The target was the acyl-CoA thioester hydrolase YbgC.

Target sequence: MYINRTNIRVRYVETDQMGIVHHSNYYIWFEVGRTEFIKDSGMTYTEIEKEKIMFPVVESGCKYIEGAKYEDKLIIETFIEKLTPAKAIFSYNIIRERDNKILAKGSTTHAFVDSETFRVVNLKKKNPEIWRKLTKLYSPE

Starting minibinder sequence: SVERMARRLFRNIAEQVAEAEANAESAEDRQRLASLRKFRAAVRKFIETGNFKGLRAGQFRYR

Folding the sequences together gives this model.
């Protein structure tokens, strides 16, 4: 199973007066990890968008285990948990670097959509090259 | 706007569901229909609440 690991540092703007990260920022971190994962497949979101394909998030969730704090160094682990011609499910771990503690676990479900018609497509048929690049990083077992 | 795009996505998925219900015969067809129904429900919930368990209104993403 391919896992992208991306390092970030919690910034002041992401925290409240007590230095605790607001939970909405975890989804921004998921997007950071997903963007890097896509780059590992040999694509960028810009290139995918030029092909008239988009990956809207249709469902998401996050389990908050312990709050991240200002200046924490974090590791974002990102991987494809499920891939079909109609959808991708990404999973995430947010890990505090200093003690390797998992602070949060997340998931985003993405439909494959034609950006001109807004219809769900079969990605394997619609764009076999994008499909091939994603499947290279997907291991069901 | 993100809301306008979510409403457009909902309309088109709803049309796809109707088409799939009319034409589904194989196990693969039924599996696709189940997925489309789940997508429709998820987008409807976003429109109605603007919140996908920690996502706020206006945070619907294309990526």
């Amino acid at each position: 199973m391919y896992i992208n690991r991306t390092n970030i540092r919690v910034r002041y703007v992401e925290t409240d007066q007590m230095g605790i990260v607001h939970h909405s920022n975890y989804y921004i971190w998921f997007e950071v990890g997903r963007t890097e994962f896509i780059k590992d497949s040999g694509m960028t979101y810009t290139e995918i968008e030029k092909e008239k394909i988009m990956f809207p998030v249709v469902e998401s969730g996050c389990k908050y285990i312990e709050g991240a704090k200002y200046e924490d160094k974090l590791i974002i682990e990102t991987f494809i948990e499920k891939l079909t011609p109609a959808k991708a499910i990404f999973s995430y771990n947010i890990i505090r670097e200093r003690d390797n503690k998992i602070l949060a676990k997340g998931s985003t479900t993405h439909a494959f959509v034609d950006s001109e018609t807004f219809r769900v497509v079969n990605l394997k048929k619609k764009n076999p090259e994008i499909w091939r690049k994603l499947t290279k990083l997907y291991s069901p077992e | 706007s993100v809301e306008r795009m979510a409403r457009r996505l909902f309309r088109n998925i709803a049309e796809q569901v109707a088409e799939a219900e009319a034409n589904a015969e194989s196990a693969e067809d039924r599996q696709r229909l189940a997925s489309l129904r789940k997508f429709r429900a998820a987008v409807r919930k976003f429109i109605e609440t603007g919140n996908f368990k920690g996502l706020r209104a206006g945070q619907f993403r294309y990526r």

All structures and binding outcomes described here are predictions, with no measured affinities behind them.

## Round 1: I13M

The first swap, I13M, replaced a residue of the binder's first helix that rested against target Val120. Computed binding went down, and the starting design remained the parent sequence. The variant could not be placed reliably on the target, so its contacts were unknown. A compact, β-branched isoleucine may have fitted beside Val120 better than the longer, more flexible methionine.

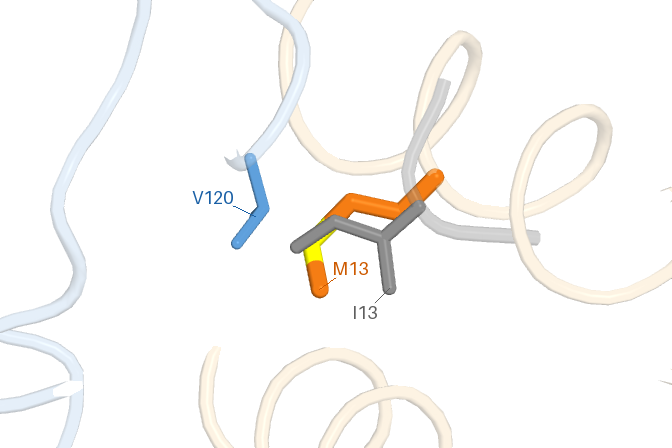
The I13M swap near target Val120, with the old side chain in gray, the new one in orange and the target residue in blue. Throughout, dashed lines are the polar contacts of just the one model drawn; a bond that most other predictions lack is treated as absent in the text.

## Round 2: I13L and F39Y

I13L altered the same contact with Val120, while F39Y altered a second-helix ring that lay against target Val58, Lys87, Ala111 and Val120. The pair was predicted to be very harmful and was dropped. No dependable bound structure emerged. Leucine's different branching or the cost of burying tyrosine's hydroxyl could have been responsible, but the two effects could not be separated.

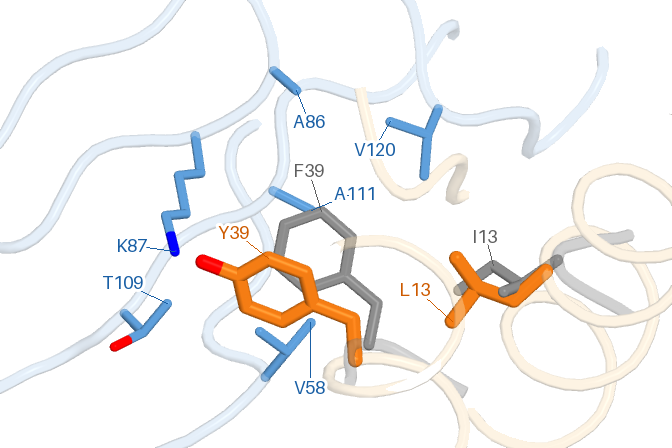
F39Y and I13L laid onto the parent's pose, with target Val58, Lys87, Ala111 and Val120 among the residues drawn.

## Round 3: L36K and R63E

Binder Leu36, in the second helix, touched target Val120, and the terminal Arg63 leaned on target Tyr45 while its backbone hydrogen-bonded to Arg34. With L36K and R63E, computed binding fell steeply, and the parent sequence stood. The binding mode was again uncertain. A charge beside the nonpolar Val120 was one plausible cause, and charge reversal at the binder's tail another.

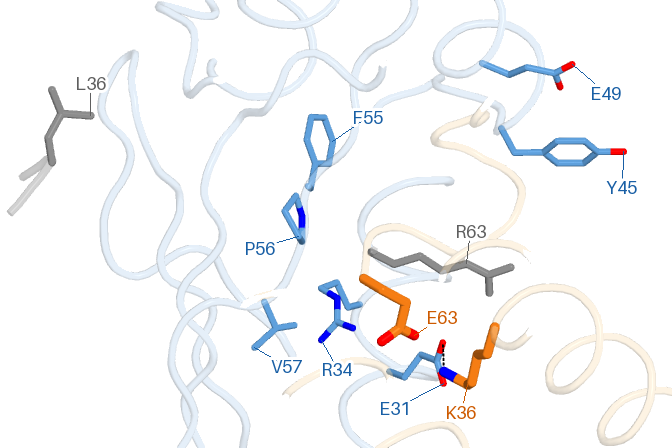
R63E and L36K, shown with target residues including Glu31, Arg34, Tyr45 and Glu49.

## Round 4: K38Q

K38Q replaced a second-helix lysine that had no steady partner on the target. Computed binding went up sharply, and the variant became the parent sequence.

Gln38 hydrogen-bonded to both Glu59 and Lys87 of the target. A neutral amide can donate to a carboxylate and accept from an ammonium group, which probably suited this mixed pair better than a lysine liable to repel Lys87. Elsewhere, binder Asn12 and Arg32 gained hydrogen bonds to the target backbone at Phe118 and Val120, respectively, and binder Glu15 formed a salt bridge with Arg119.

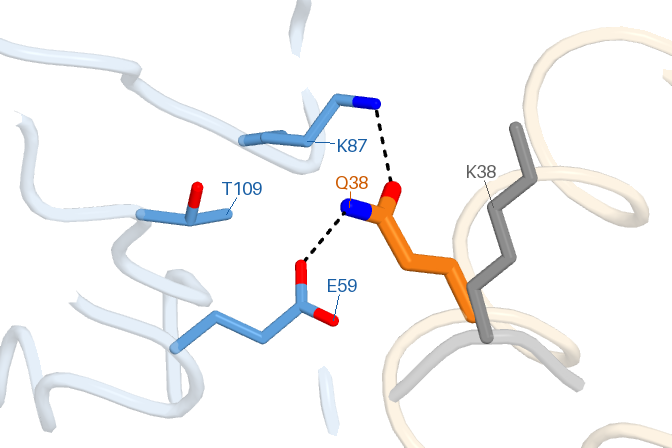
K38Q beside target Glu59, Lys87 and Thr109.

## Round 5: L9F and R61Q

L9F enlarged a first-helix residue lying against target Val113 and Phe118, and R61Q replaced a loop arginine that formed a salt bridge with target Glu31. Together they were predicted to be harmless, but brought no gain and were not kept.

Phe9 reached additionally to target Pro56, Val58 and Val120, and Gln61 touched Val57 and paired with its backbone. Meanwhile, binder Ile13 lost Val120 and Gln59 lost Val57. The new residues seemed largely to take over their neighbours' contacts.

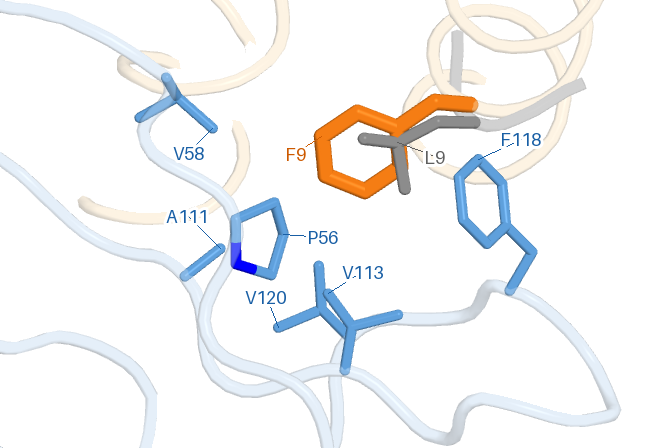
L9F among target Pro56, Val58, Ala111, Val113, Phe118 and Val120.

## Round 6: M5D and R56F

Met5 in the binder's first helix rested on target Phe118, whereas Arg56 in its loop made no lasting contact. The swaps M5D and R56F were predicted to be helpful, and both were carried forward.

The binder shifted on the target. Asp5 still touched Phe118, and Phe56 settled against target Met54, Pro56 and Phe118. Among other adjustments, binder Phe46 gained contact with target Val57 as Gln59 lost it. Covering a nonpolar patch with an aromatic ring was a likely benefit, although neither swap was tested alone.

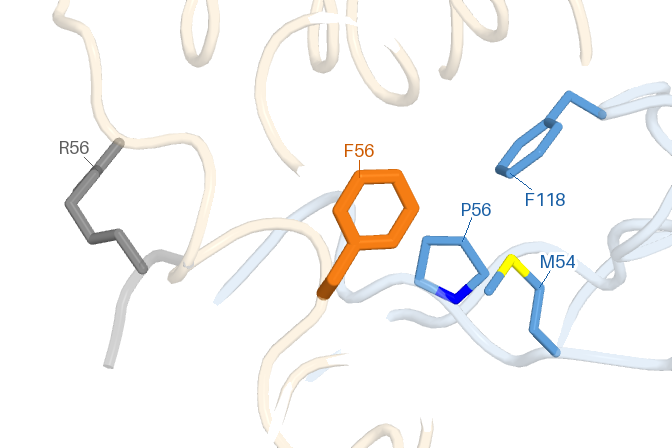
R56F with target Met54, Pro56 and Phe118, the old binder laid onto the new pose.

## Round 7: N12S and R32K

N12S shortened a first-helix residue that hydrogen-bonded to the backbone of target Thr117 and Phe118 and lay against Phe118 and Arg119. R32K replaced a second-helix arginine bonded to the backbone of target Val120 and Val121. Computed binding went down, so neither was retained.

Ser12 still found the target backbone, at Phe118 and Arg119, but Lys32 had no stable contact, and the salt bridge from binder Glu15 to Arg119 disappeared. A looser hold on this target loop may have accounted for the decline.

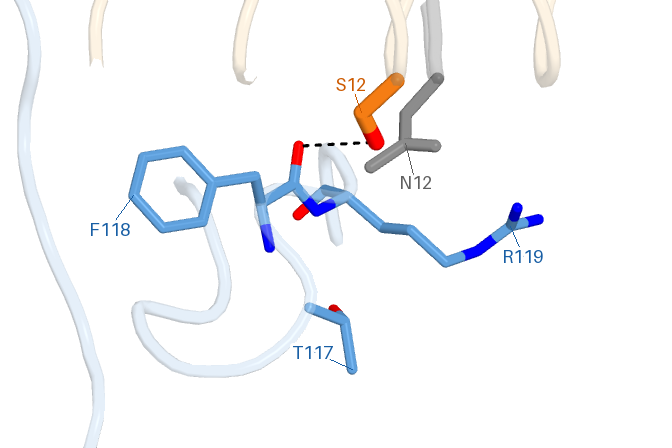
N12S next to target Thr117, Phe118 and Arg119.

## Round 8: Q59M

Gln59 in the binder's loop touched target Met54 and hydrogen-bonded to the backbone of Phe55. The swap Q59M left computed binding about level, and the parent sequence was unchanged. Met59 lay along target Met54, Phe55 and Pro56, so the added nonpolar contact perhaps just offset the lost hydrogen bond.

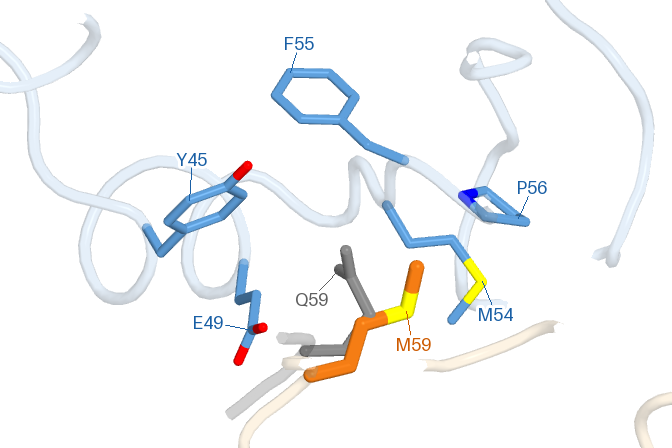
Q59M with target Tyr45, Glu49, Met54, Phe55 and Pro56.

## Round 9: N12G and R32F

N12G removed the binder side chain that engaged target Thr117, Phe118 and Arg119, and R32F replaced the arginine bonded to the backbone of Val120 and Val121. This combination was predicted to be harmless, though it was not adopted.

Gly12 only grazed the target, while Phe32 spread over Ala86, Val120, Val121 and Asn122. Unlike lysine, the ring kept position 32 in the interface, and its packing may have compensated for the missing hydrogen bonds.

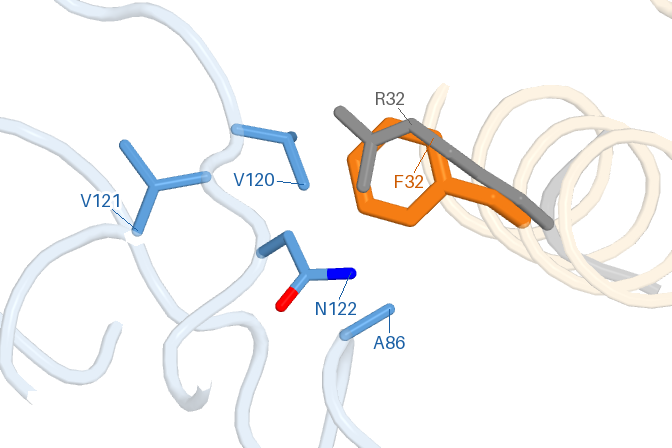
R32F beside target Ala86, Val120, Val121 and Asn122.

## Round 10: E15P and L36F

Binder Glu15, in the first helix, formed a salt bridge with target Arg119, and Leu36 sat against Val120. After E15P and L36F, computed binding dropped a long way, and the variant was set aside.

Pro15 made no steady contact. Phe36 still touched Val120, but binder Arg32 lost its hydrogen bonds to the target backbone and Phe56 came away from Phe118. Proline lacks the amide hydrogen that a helix uses and may have distorted this one; the bulkier Phe36 could also have crowded the target loop.

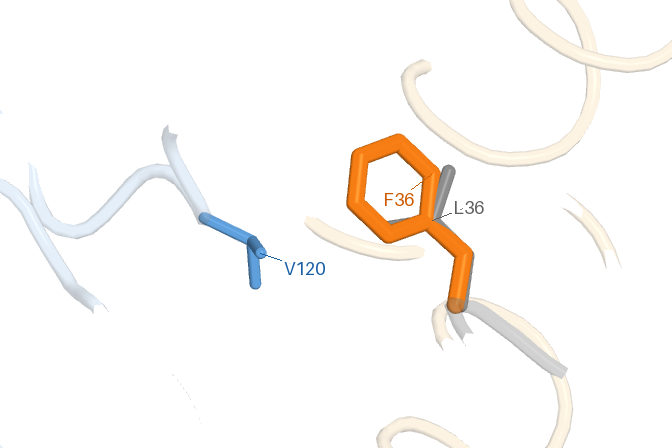
L36F next to target Val120.

## Round 11: Q38H and G58I

Q38H replaced the binder glutamine that bridged target Glu59 and Lys87, and G58I added a side chain to a loop residue whose backbone bonded to target Glu31. Computed binding hardly moved, and the parent sequence was kept.

His38 held only the hydrogen bond to Glu59, Ile58 met target Tyr45 and Phe55, and binder Phe56 lost Phe118. Gains and losses may have cancelled, so histidine was not shown to equal glutamine on its own.

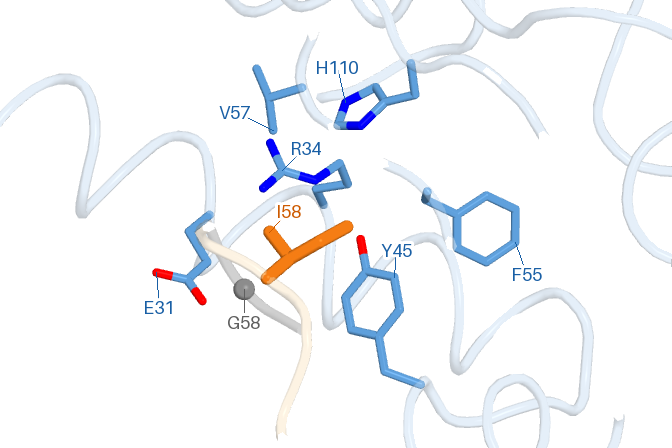
G58I amid target residues including Glu31, Arg34, Tyr45 and Phe55.

## Round 12: S35D and F46R

Both S35D and F46R lay in the binder's second helix, where Ser35 only brushed target Ala86 and Lys87 and Phe46 rested on Val57 and Val58. Computed binding went up, and the pair entered the parent sequence.

Asp35 formed a salt bridge with target Lys87 and a hydrogen bond to Thr84, while Arg46 bonded to the backbone of Val57 and Val58. Along the same helix, Gln31, Ala42 and Val43 gained contact with target Thr84, Glu59 and Val58, respectively. Polar anchors about three turns apart probably seated the helix better, though their separate shares were unknown.

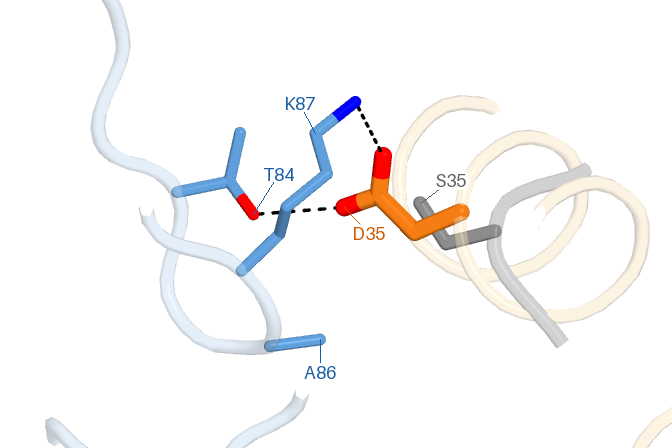
S35D with target Thr84, Ala86 and Lys87.

## Round 13: L55A

L55A trimmed a binder loop residue whose backbone was hydrogen-bonded to that of target Val57. The swap was predicted to be harmful and was discarded.

Ala55 had no steady contact, and the pose shifted. Binder Arg63 gained a salt bridge with target Glu49, but Leu9 lost Pro56, Phe56 lost Met54, and Arg46 lost its bond to Val58. Alanine has the same backbone groups as leucine, so the larger side chain presumably acted indirectly, by holding the loop in position.

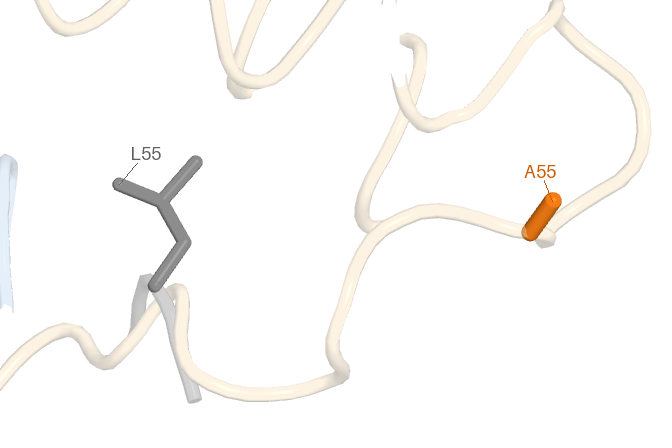
L55A with the old binder laid onto the new pose and no target residue near enough to be drawn.

## Round 14: L9V and F39K

Binder Leu9 contacted target Pro56, Val113 and Phe118, and Phe39 nestled among Val58, Ala86, Lys87, Ala111 and Val120. L9V and F39K together were predicted to be severely harmful, leaving the parent sequence in place. No trustworthy pose was obtained. Lysine would have brought a positive charge into a largely nonpolar site beside Lys87, a likely penalty, and the shorter Val9 may also have packed less well.

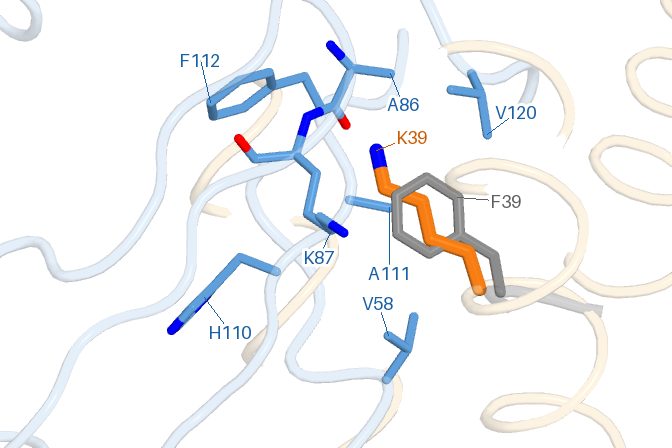
F39K laid onto the parent's pose, among target residues including Val58, Ala86, Lys87, Ala111 and Val120.

## Round 15: E28K

E28K reversed the charge of a second-helix residue with no persistent target contact. Computed binding stayed much the same, and the swap was not taken up. Lys28 found no partner either, which suggested that the position lay outside the working interface.

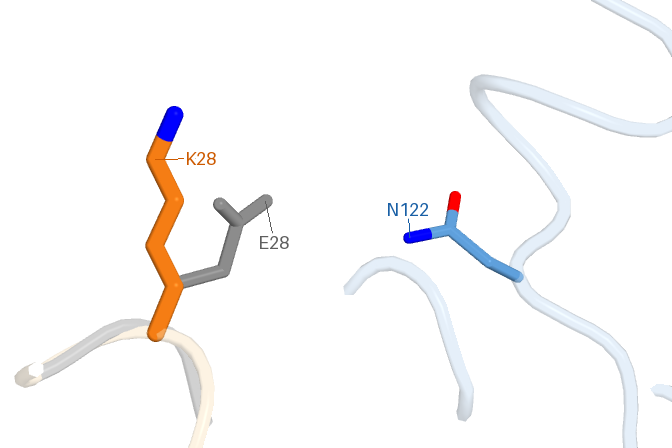
E28K shown with target Asn122.

## Round 16: L55M and R61S

In the binder's loop, Leu55 paired with the backbone of target Val57, and Arg61 by now bonded to the backbone of Ser115 and leaned on Phe118. L55M with R61S was predicted to be harmless but did not displace the parent sequence.

Met55 preserved the backbone pairing that alanine had lost, consistent with a need for side-chain bulk there. Ser61 merely skimmed target Glu49, and the contacts did not explain why losing the arginine's interactions cost so little.

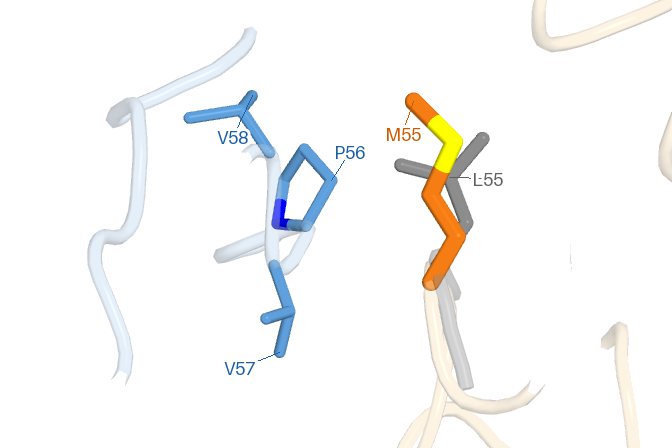
L55M near target Pro56, Val57 and Val58.

## The best design and what the target favored

The best design came from round 12 and carried M5D, S35D, K38Q, F46R and R56F. Its predicted binding was far better than that of the start, and its interface was modelled with confidence.

Final sequence: SVERDARRLFRNIAEQVAEAEANAESAEDRQRLADLRQFRAAVRKRIETGNFKGLFAGQFRYR

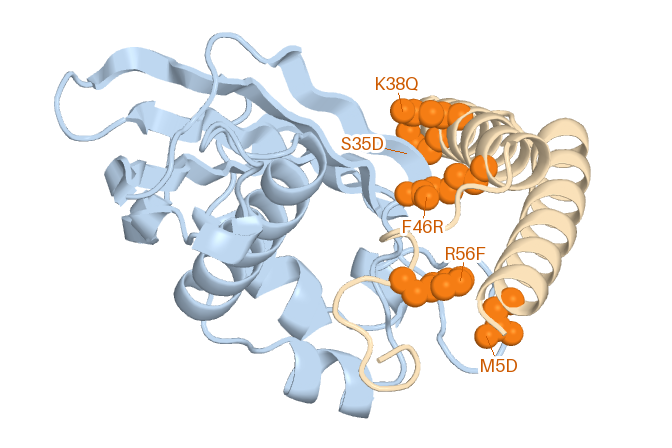
The whole final complex, with the target in pale blue, the binder in pale orange and the side chains that differ from the start as orange spheres.

The predictions favored a nonpolar centre, with binder Leu9, Ile13, Leu36 and Phe39 covering target Pro56, Val58, Ala111, Val113, Phe118 and Val120, and an aromatic residue at position 56 extending the cover to Met54. Around it they favored matched polar groups. The clearest case was a neutral amide at position 38, bridging target Glu59 and Lys87. An acid at 35 facing Lys87 and an arginine at 46 reaching the target backbone were favored as a pair. Position 55 appeared to need a sizeable side chain such as leucine or methionine, whereas positions 28, 59 and 61 tolerated the swaps tried.

The predictions argued directly against methionine at 13 and alanine at 55. On the less certain evidence of paired swaps, they also argued against lysine or tyrosine at 39, lysine or phenylalanine at 36, proline within the first helix, and giving up the contacts of Arg32 without supplying others.